Q: The target is a nuclear transport factor 2 family protein from Williamsia.

Target sequence: MSKTTSTDSPDVIADAMRRNVLEVFNTTDDVARRELVEALYAPDADFYDAEGSVSGHDAIDAKIRTLQLDAPGLTFTVAVEPAVIDDLGRVSWALGPDGGPAVVSGMDVGHVRAGRFTALYTFLDPR

Starting minibinder: SFREFLGDEYRAYRRLARENEGDPFLRQFLDFLDWADAEGVDPELVRAAVRLAYRLFKAAARAQR

Computed backbone of the complex, before any changes:
Amino acid sequence: MSKTTSTDSPDVIADAMRRNVLEVFNTTDDVARRELVEALYAPDADFYDAEGSVSGHDAIDAKIRTLQLDAPGLTFTVAVEPAVIDDLGRVSWALGPDGGPAVVSGMDVGHVRAGRFTALYTFLDPR
Amino acid sequence: SFREFLGDEYRAYRRLARENEGDPFLRQFLDFLDWADAEGVDPELVRAAVRLAYRLFKAAARAQR
Repeated sequence: MSKTTSTDSPDVIADAMRRNVLEVFNTTDDVARRELVEALYAPDADFYDAEGSVSGHDAIDAKIRTLQLDAPGLTFTVAVEPAVIDDLGRVSWALGPDGGPAVVSGMDVGHVRAGRFTALYTFLDPR
Repeated sequence: SFREFLGDEYRAYRRLARENEGDPFLRQFLDFLDWADAEGVDPELVRAAVRLAYRLFKAAARAQR
């Protein structure tokens, strides 16, 4: 019961899911992106994708930076707005050029505490 | 045209998509390639996008267990 009373509101969780897609993954300035990572991820957060996992702000920021360098001219957008169950949010996203079709689509699931991800999971293939 | 620029890589990716017909990821990828060709998108952007999509497709295939 006490865990339920400490859970963020659905709106806070949904907001974190949206901002991760739209702000963290689209901000290419190294300083600005690092500030967003620190704001949206717990210091010991785990980040999982099909290529493996990393933990903590340094590793998460580096992983996102590498993805951005590999995706010139592509932008993340929200394909399906977040949904929330308890302290878990999910959001479907698309990565593609402005005004064009997506190159890659996927879905994130995030465990959120105090407005920050404690864990984030990235899946390819939209749901 | 970016088809000429990509050459053998383009043909290889199209063969991969045919061999995996019905995979939504690869169909989306082909739709992007057709759009990029029609719009005359910068070949270097297309090459980067193709390399990224292929890497992620392979990673996702391994992770689907």

A: All structures and binding effects discussed here are computed predictions, not measurements.

Q: Does the binder edit R55→V make for a better or a worse binder?

A: A far worse one, by prediction. R55, on the binder's fourth helix, forms salt bridges with the target's E51 and D70. Valine is short and uncharged, and the mutant cannot be placed on the target with confidence. The likely cause is the loss of a long, positive side chain that reaches those acidic residues.

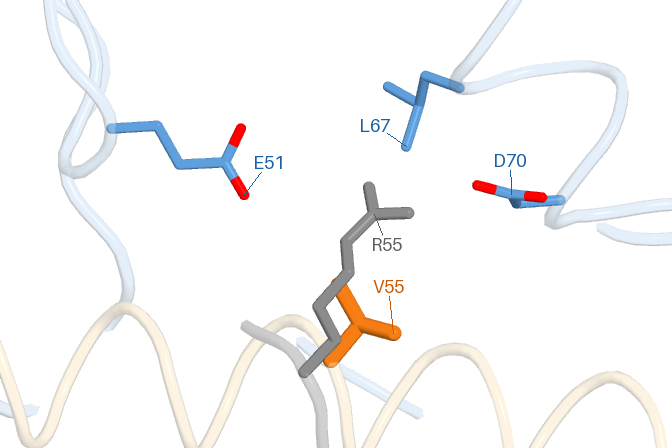
R55→V beside target E51, L67 and D70, with the old side chain in gray, the new one in orange and target residues in blue. Only one of the repeated predictions is pictured each time, with dashes for its possible hydrogen bonds; the text counts only contacts that most of the models share.

Q: Is the Q28→R mutant predicted to strengthen or weaken binding?

A: Predicted to weaken it. Q28, on the binder's third helix, rests against target A102 and hydrogen-bonds to target S105. With arginine, no reliable binding arrangement emerges. Arginine can also donate hydrogen bonds, but it is longer and charged, so it may not fit where glutamine's neutral amide does.

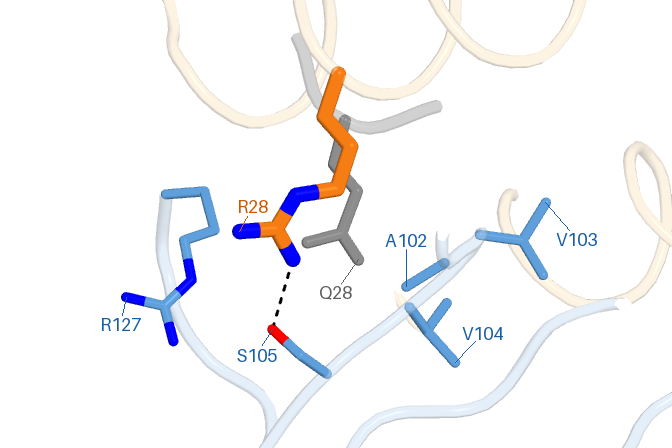
Q28→R with target A102, V103, V104, S105 and R127.

Q: How's binding affected by A59→T?

A: Negatively, the predictions say. The binder's A59, on helix 4, sets its methyl group against target A50 and E51. Threonine branches right next to the backbone, which could crowd that spot and is less favorable in a helix. The mutant's placement is too uncertain to tell which matters.

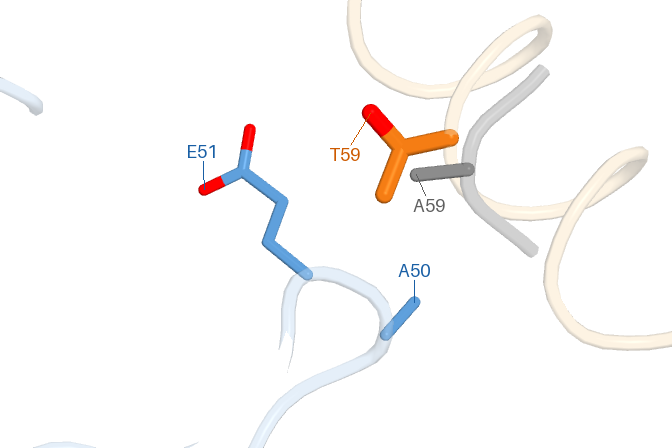
A59→T next to target A50 and E51.

Q: Does A59→N, at the same position, give a better or a worse binder?

A: A worse binder, as predicted from the structure. Alanine's fit against target A50 and E51 again gives way to an uncertain complex. Asparagine lacks threonine's branch near the backbone, so branching cannot explain both results. Both are larger, more polar and less suited to helices than alanine, and any of those traits could contribute.

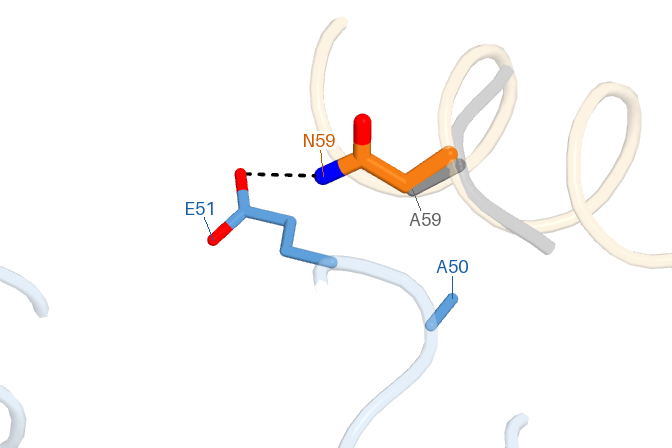
A59→N next to target A50 and E51.

Q: Is L45→W + A53→M expected to strengthen or weaken binding?

A: Expected to weaken it greatly. Both sit on binder helix 4, where L45 lies against target G73 and A53 only grazes target V103 and V104. The mutant has no dependable bound structure. Both edits add bulk, which might hold the helix away from the target, but neither can be blamed separately.

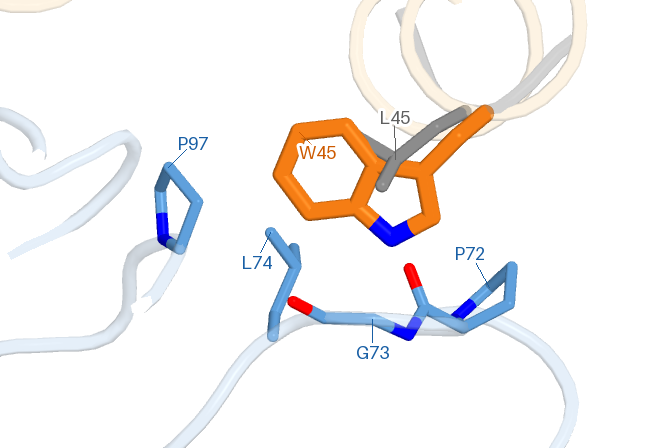
L45→W, with the mutant laid onto the earlier design's pose, near target P72, G73, L74 and P97.

Q: What does F25→A do to binding?

A: Very little, in the predictions, so the starting sequence remains the best design so far. F25, on binder helix 3, leans on target V104, whereas alanine just brushes target D125, P126 and R127. Meanwhile the binder's F57 gains contact with target V104, which may make up for the missing ring.

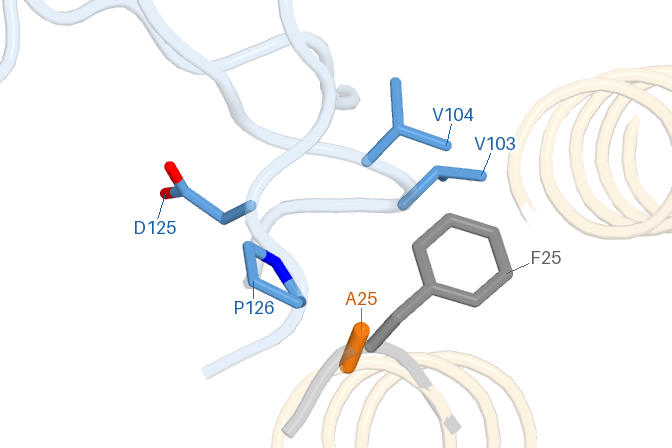
F25→A with target V103, V104, D125 and P126.

Q: Is the binder better or worse with A49→S?

A: Predicted to be much worse. A49, on binder helix 4, sits against target V103, and the serine mutant finds no trustworthy placement. Serine adds only a hydroxyl, but burying that group beside a hydrophobic side chain is costly without a hydrogen-bond partner. That may be why so small a change matters so much.

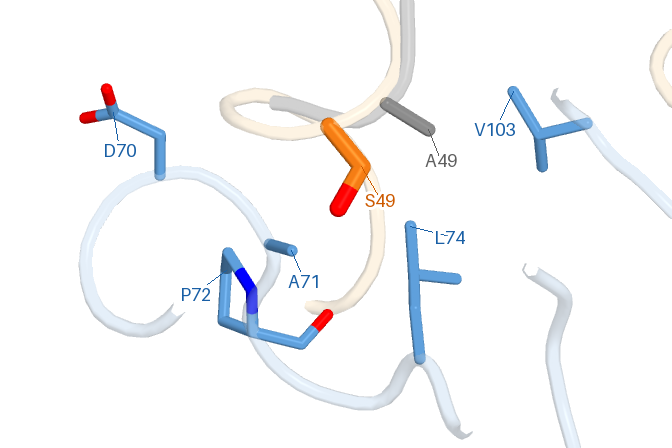
A49→S, overlaid on the earlier design's pose, with target D70, A71, P72, L74 and V103.

Q: Should F32→L strengthen or weaken binding?

A: It is predicted to weaken it sharply. F32, on binder helix 3, lays its ring against target P97 and V103. With leucine, the way the proteins meet is left unresolved. Leucine is still hydrophobic, so the site seems to need the reach or flat face of an aromatic ring, a common partner for proline.

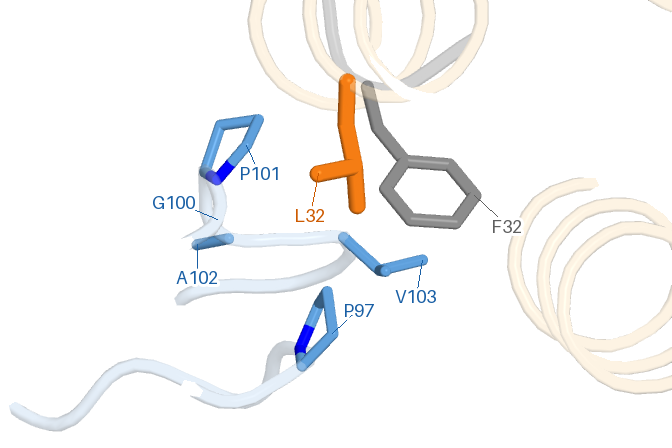
F32→L, superimposed on the earlier design's pose, with target P97, G100, P101, A102 and V103.

Q: How's binding affected by F32→Y?

A: Very positively, by prediction, and this becomes the best design so far. Tyrosine keeps the ring's contacts with target P97 and V103, and the binder's W35, a helical turn away, now also meets target G99. This supports an aromatic preference at position 32. Closer seating against the target loop may help, though no specific contact shows what the hydroxyl contributes.

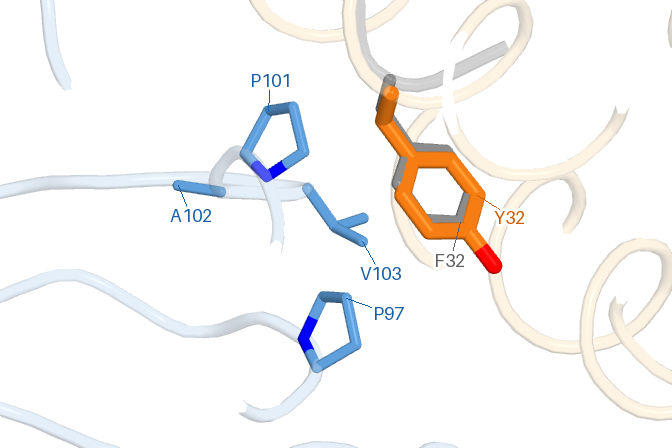
F32→Y beside target P97, P101, A102 and V103.

Q: With Y32 carried forward, does G22→F make a better or a worse binder?

A: Neither; predicted binding stays comparable, and the edit is not kept. Position 22 lies in a binder loop, and neither glycine nor phenylalanine makes lasting contact with the target here. The added ring apparently has nothing to grip.

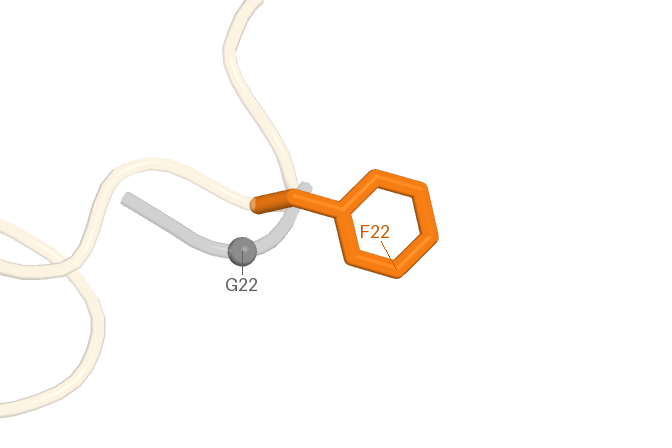
G22→F, with no target residue close enough to be drawn.

Q: Is F25→A predicted to strengthen or weaken binding in the Y32 design?

A: Neither; predicted binding stays about the same, and the best design so far is unchanged. Here the binder's F25 touches target V104, D125 and P126, while alanine retains only P126. Losing those contacts at no clear cost suggests that the ring adds little overall.

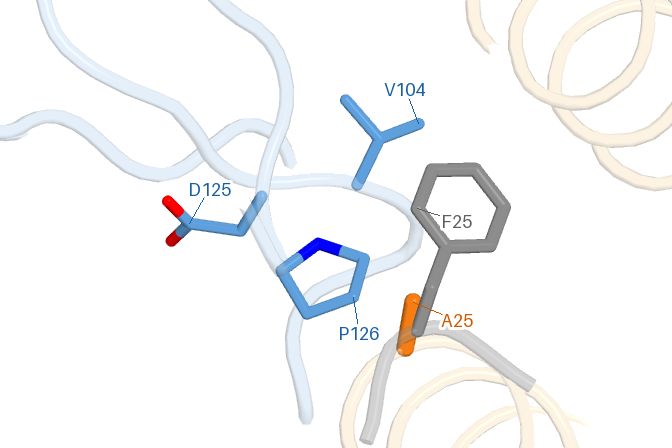
F25→A with target V104, D125 and P126.

Q: How does binding respond to G22→F + A60→L?

A: Positively, in the predictions, and both edits join the best design so far. Binder position 22 still has no stable contact with the target. On binder helix 4, A60 touches target L124 and R127, whereas leucine touches just L124, which the binder's F25 now also reaches.

Leucine against leucine plausibly buries more hydrophobic surface. Since G22→F alone changes little, the gain seems to require A60→L, although the two edits could be working together.

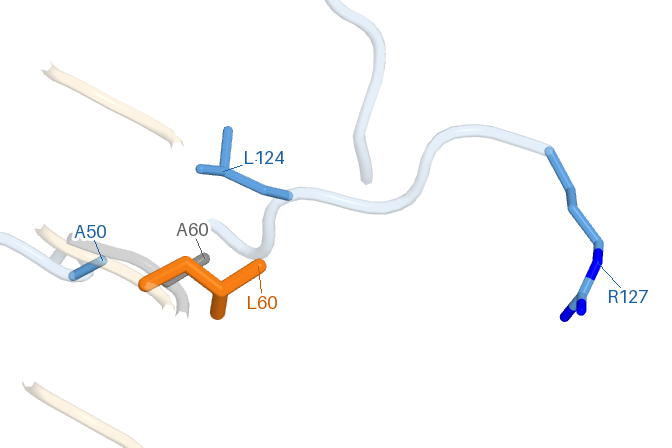
A60→L near target A50, L124 and R127.

Q: Does adding P24→G leave the binder better or worse?

A: Better, by prediction, so the edit is carried forward. P24, near the start of binder helix 3, rests on target P126. Glycine instead forms a backbone-to-backbone hydrogen bond with that residue, as does the binder's F25. Proline has no backbone NH to donate, so replacing it probably lets the helix end pair with the target's backbone.

Other contacts shift too. Binder F22 reaches target P126 and binder L52 reaches target D70, while binder F25 leaves target L124 and binder F29 leaves target V103.

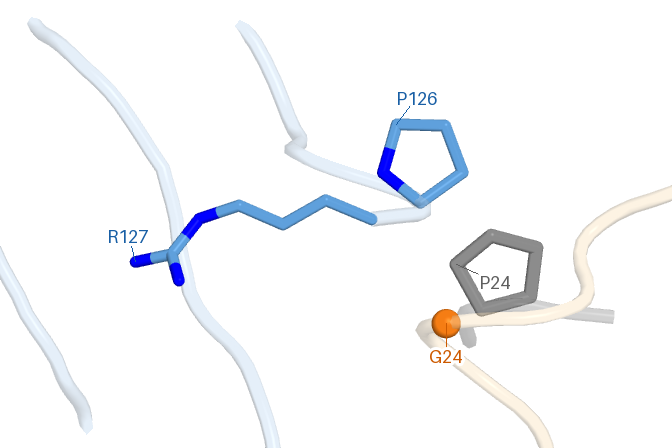
P24→G beside target P126 and R127.

Q: Is the L52→I mutant expected to bind more strongly or more weakly?

A: Neither; expected binding is similar, and leucine stays. L52, on binder helix 4, contacts target L67, D70 and A71, while isoleucine keeps only L67. The two are equally large and both hydrophobic, so preserving the contact with the target's leucine may be enough.

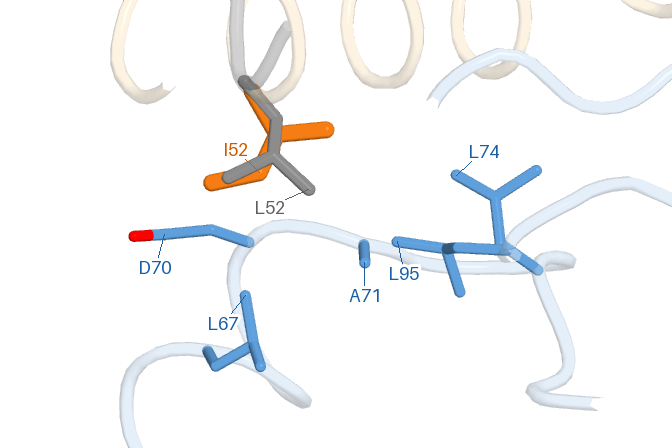
L52→I among target L67, D70, A71, L74 and L95.

Q: How's binding affected by F25→A now that the binder has F22, G24 and L60?

A: Positively, the predictions say, making this the best design so far. Alanine keeps both the packing and the backbone hydrogen bond that F25 has with target P126. Binder Q28 gains a hydrogen bond to the backbone of target S105, and binder F29 returns to target V103, though binder L52 loses target D70.

The same edit is neutral in the earlier designs, so context matters. Perhaps, with the backbone now holding target P126, removing a dispensable ring lets helix 3 settle more favorably.

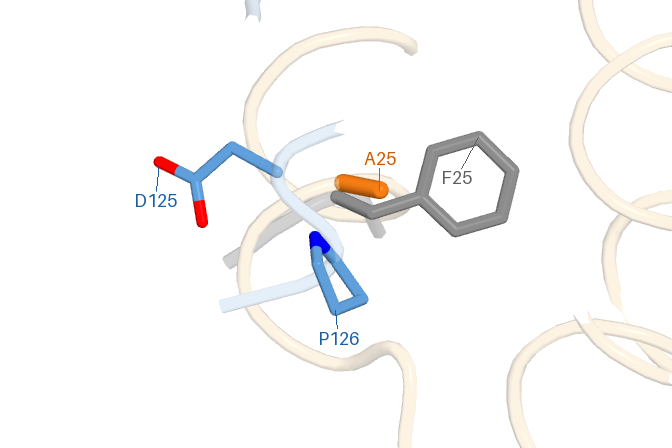
F25→A next to target D125 and P126.

Q: Does Q28→I turn this into a better or a worse binder?

A: A far worse one, as modelled, so glutamine stays. The binder's Q28 touches target A102 and hydrogen-bonds to both the side chain and the backbone of target S105. Isoleucine's side chain cannot make those bonds, and no convincing complex results. Since arginine also does poorly, the position seems to need hydrogen bonding with glutamine's particular size and geometry.

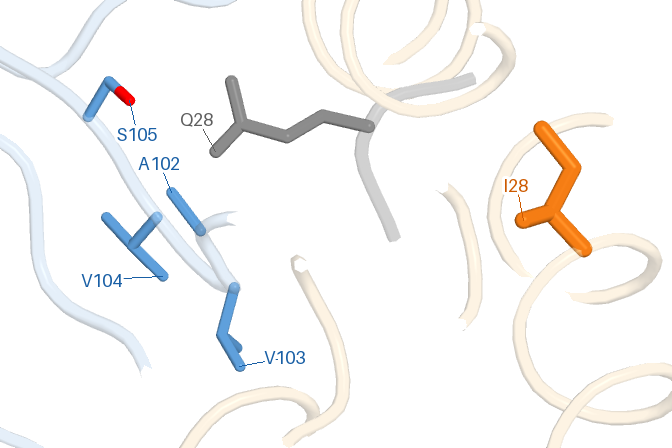
Q28→I, laid onto the earlier design's pose, with target A102, V103, V104 and S105.

Q: Is L30→D predicted to strengthen or weaken binding?

A: Predicted to strengthen it, and the edit is kept. Position 30 is on binder helix 3, but neither leucine nor aspartate consistently touches the target. Binder Q28 gains contact with target V103. The effect is presumably indirect, and the contacts do not really explain it.

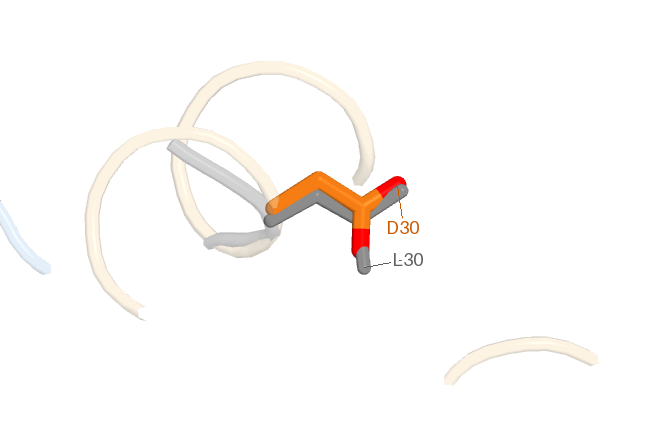
L30→D, with no target residue near enough to be shown.

Q: Which design comes out best overall?

A: The one carrying G22→F + P24→G + F25→A + L30→D + F32→Y + A60→L. Its predicted binding is far better than that of the start, and its interface is modelled with confidence.

Final sequence: SFREFLGDEYRAYRRLARENEFDGALRQFDDYLDWADAEGVDPELVRAAVRLAYRLFKALARAQR

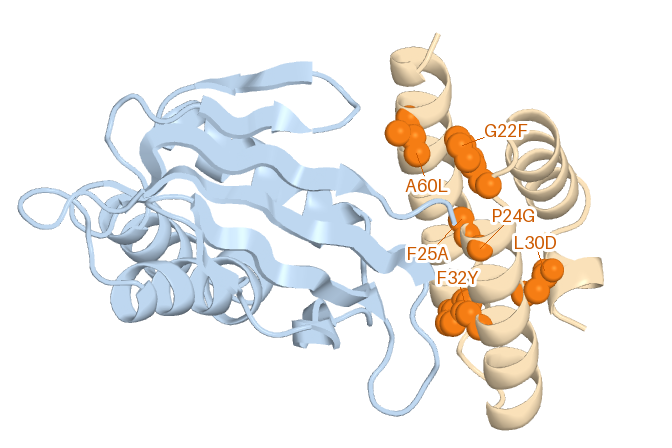
The whole final complex, with the target in pale blue, the binder in pale orange and side chains that differ from the start as orange spheres.

Q: What does this target want from a binder?

A: On binder helix 3, the predictions favor aromatic rings against the target stretch from P97 to V103: tyrosine at 32, accompanied by W35. They also favor glutamine at binder position 28, hydrogen-bonding to target S105. At the start of that helix, G24 and A25 offer backbone hydrogen bonds to target P126, although alanine's advantage appears only with other edits in place. Aspartate at binder position 30 is favored without direct contact.

On binder helix 4, they favor a long, positive residue at 55 for target E51 and D70, and alanine at both 49 and 59. Hydrophobic side chains complete this face: leucine or isoleucine at 52 against target L67, and L56, F57 and L60 around target L124.

The binder changes they disfavor are removing the ring at 32, trading arginine at 55 for a short nonpolar residue, putting arginine or isoleucine at 28, enlarging 45 and 53 together, and placing larger, polar side chains at 49 or 59.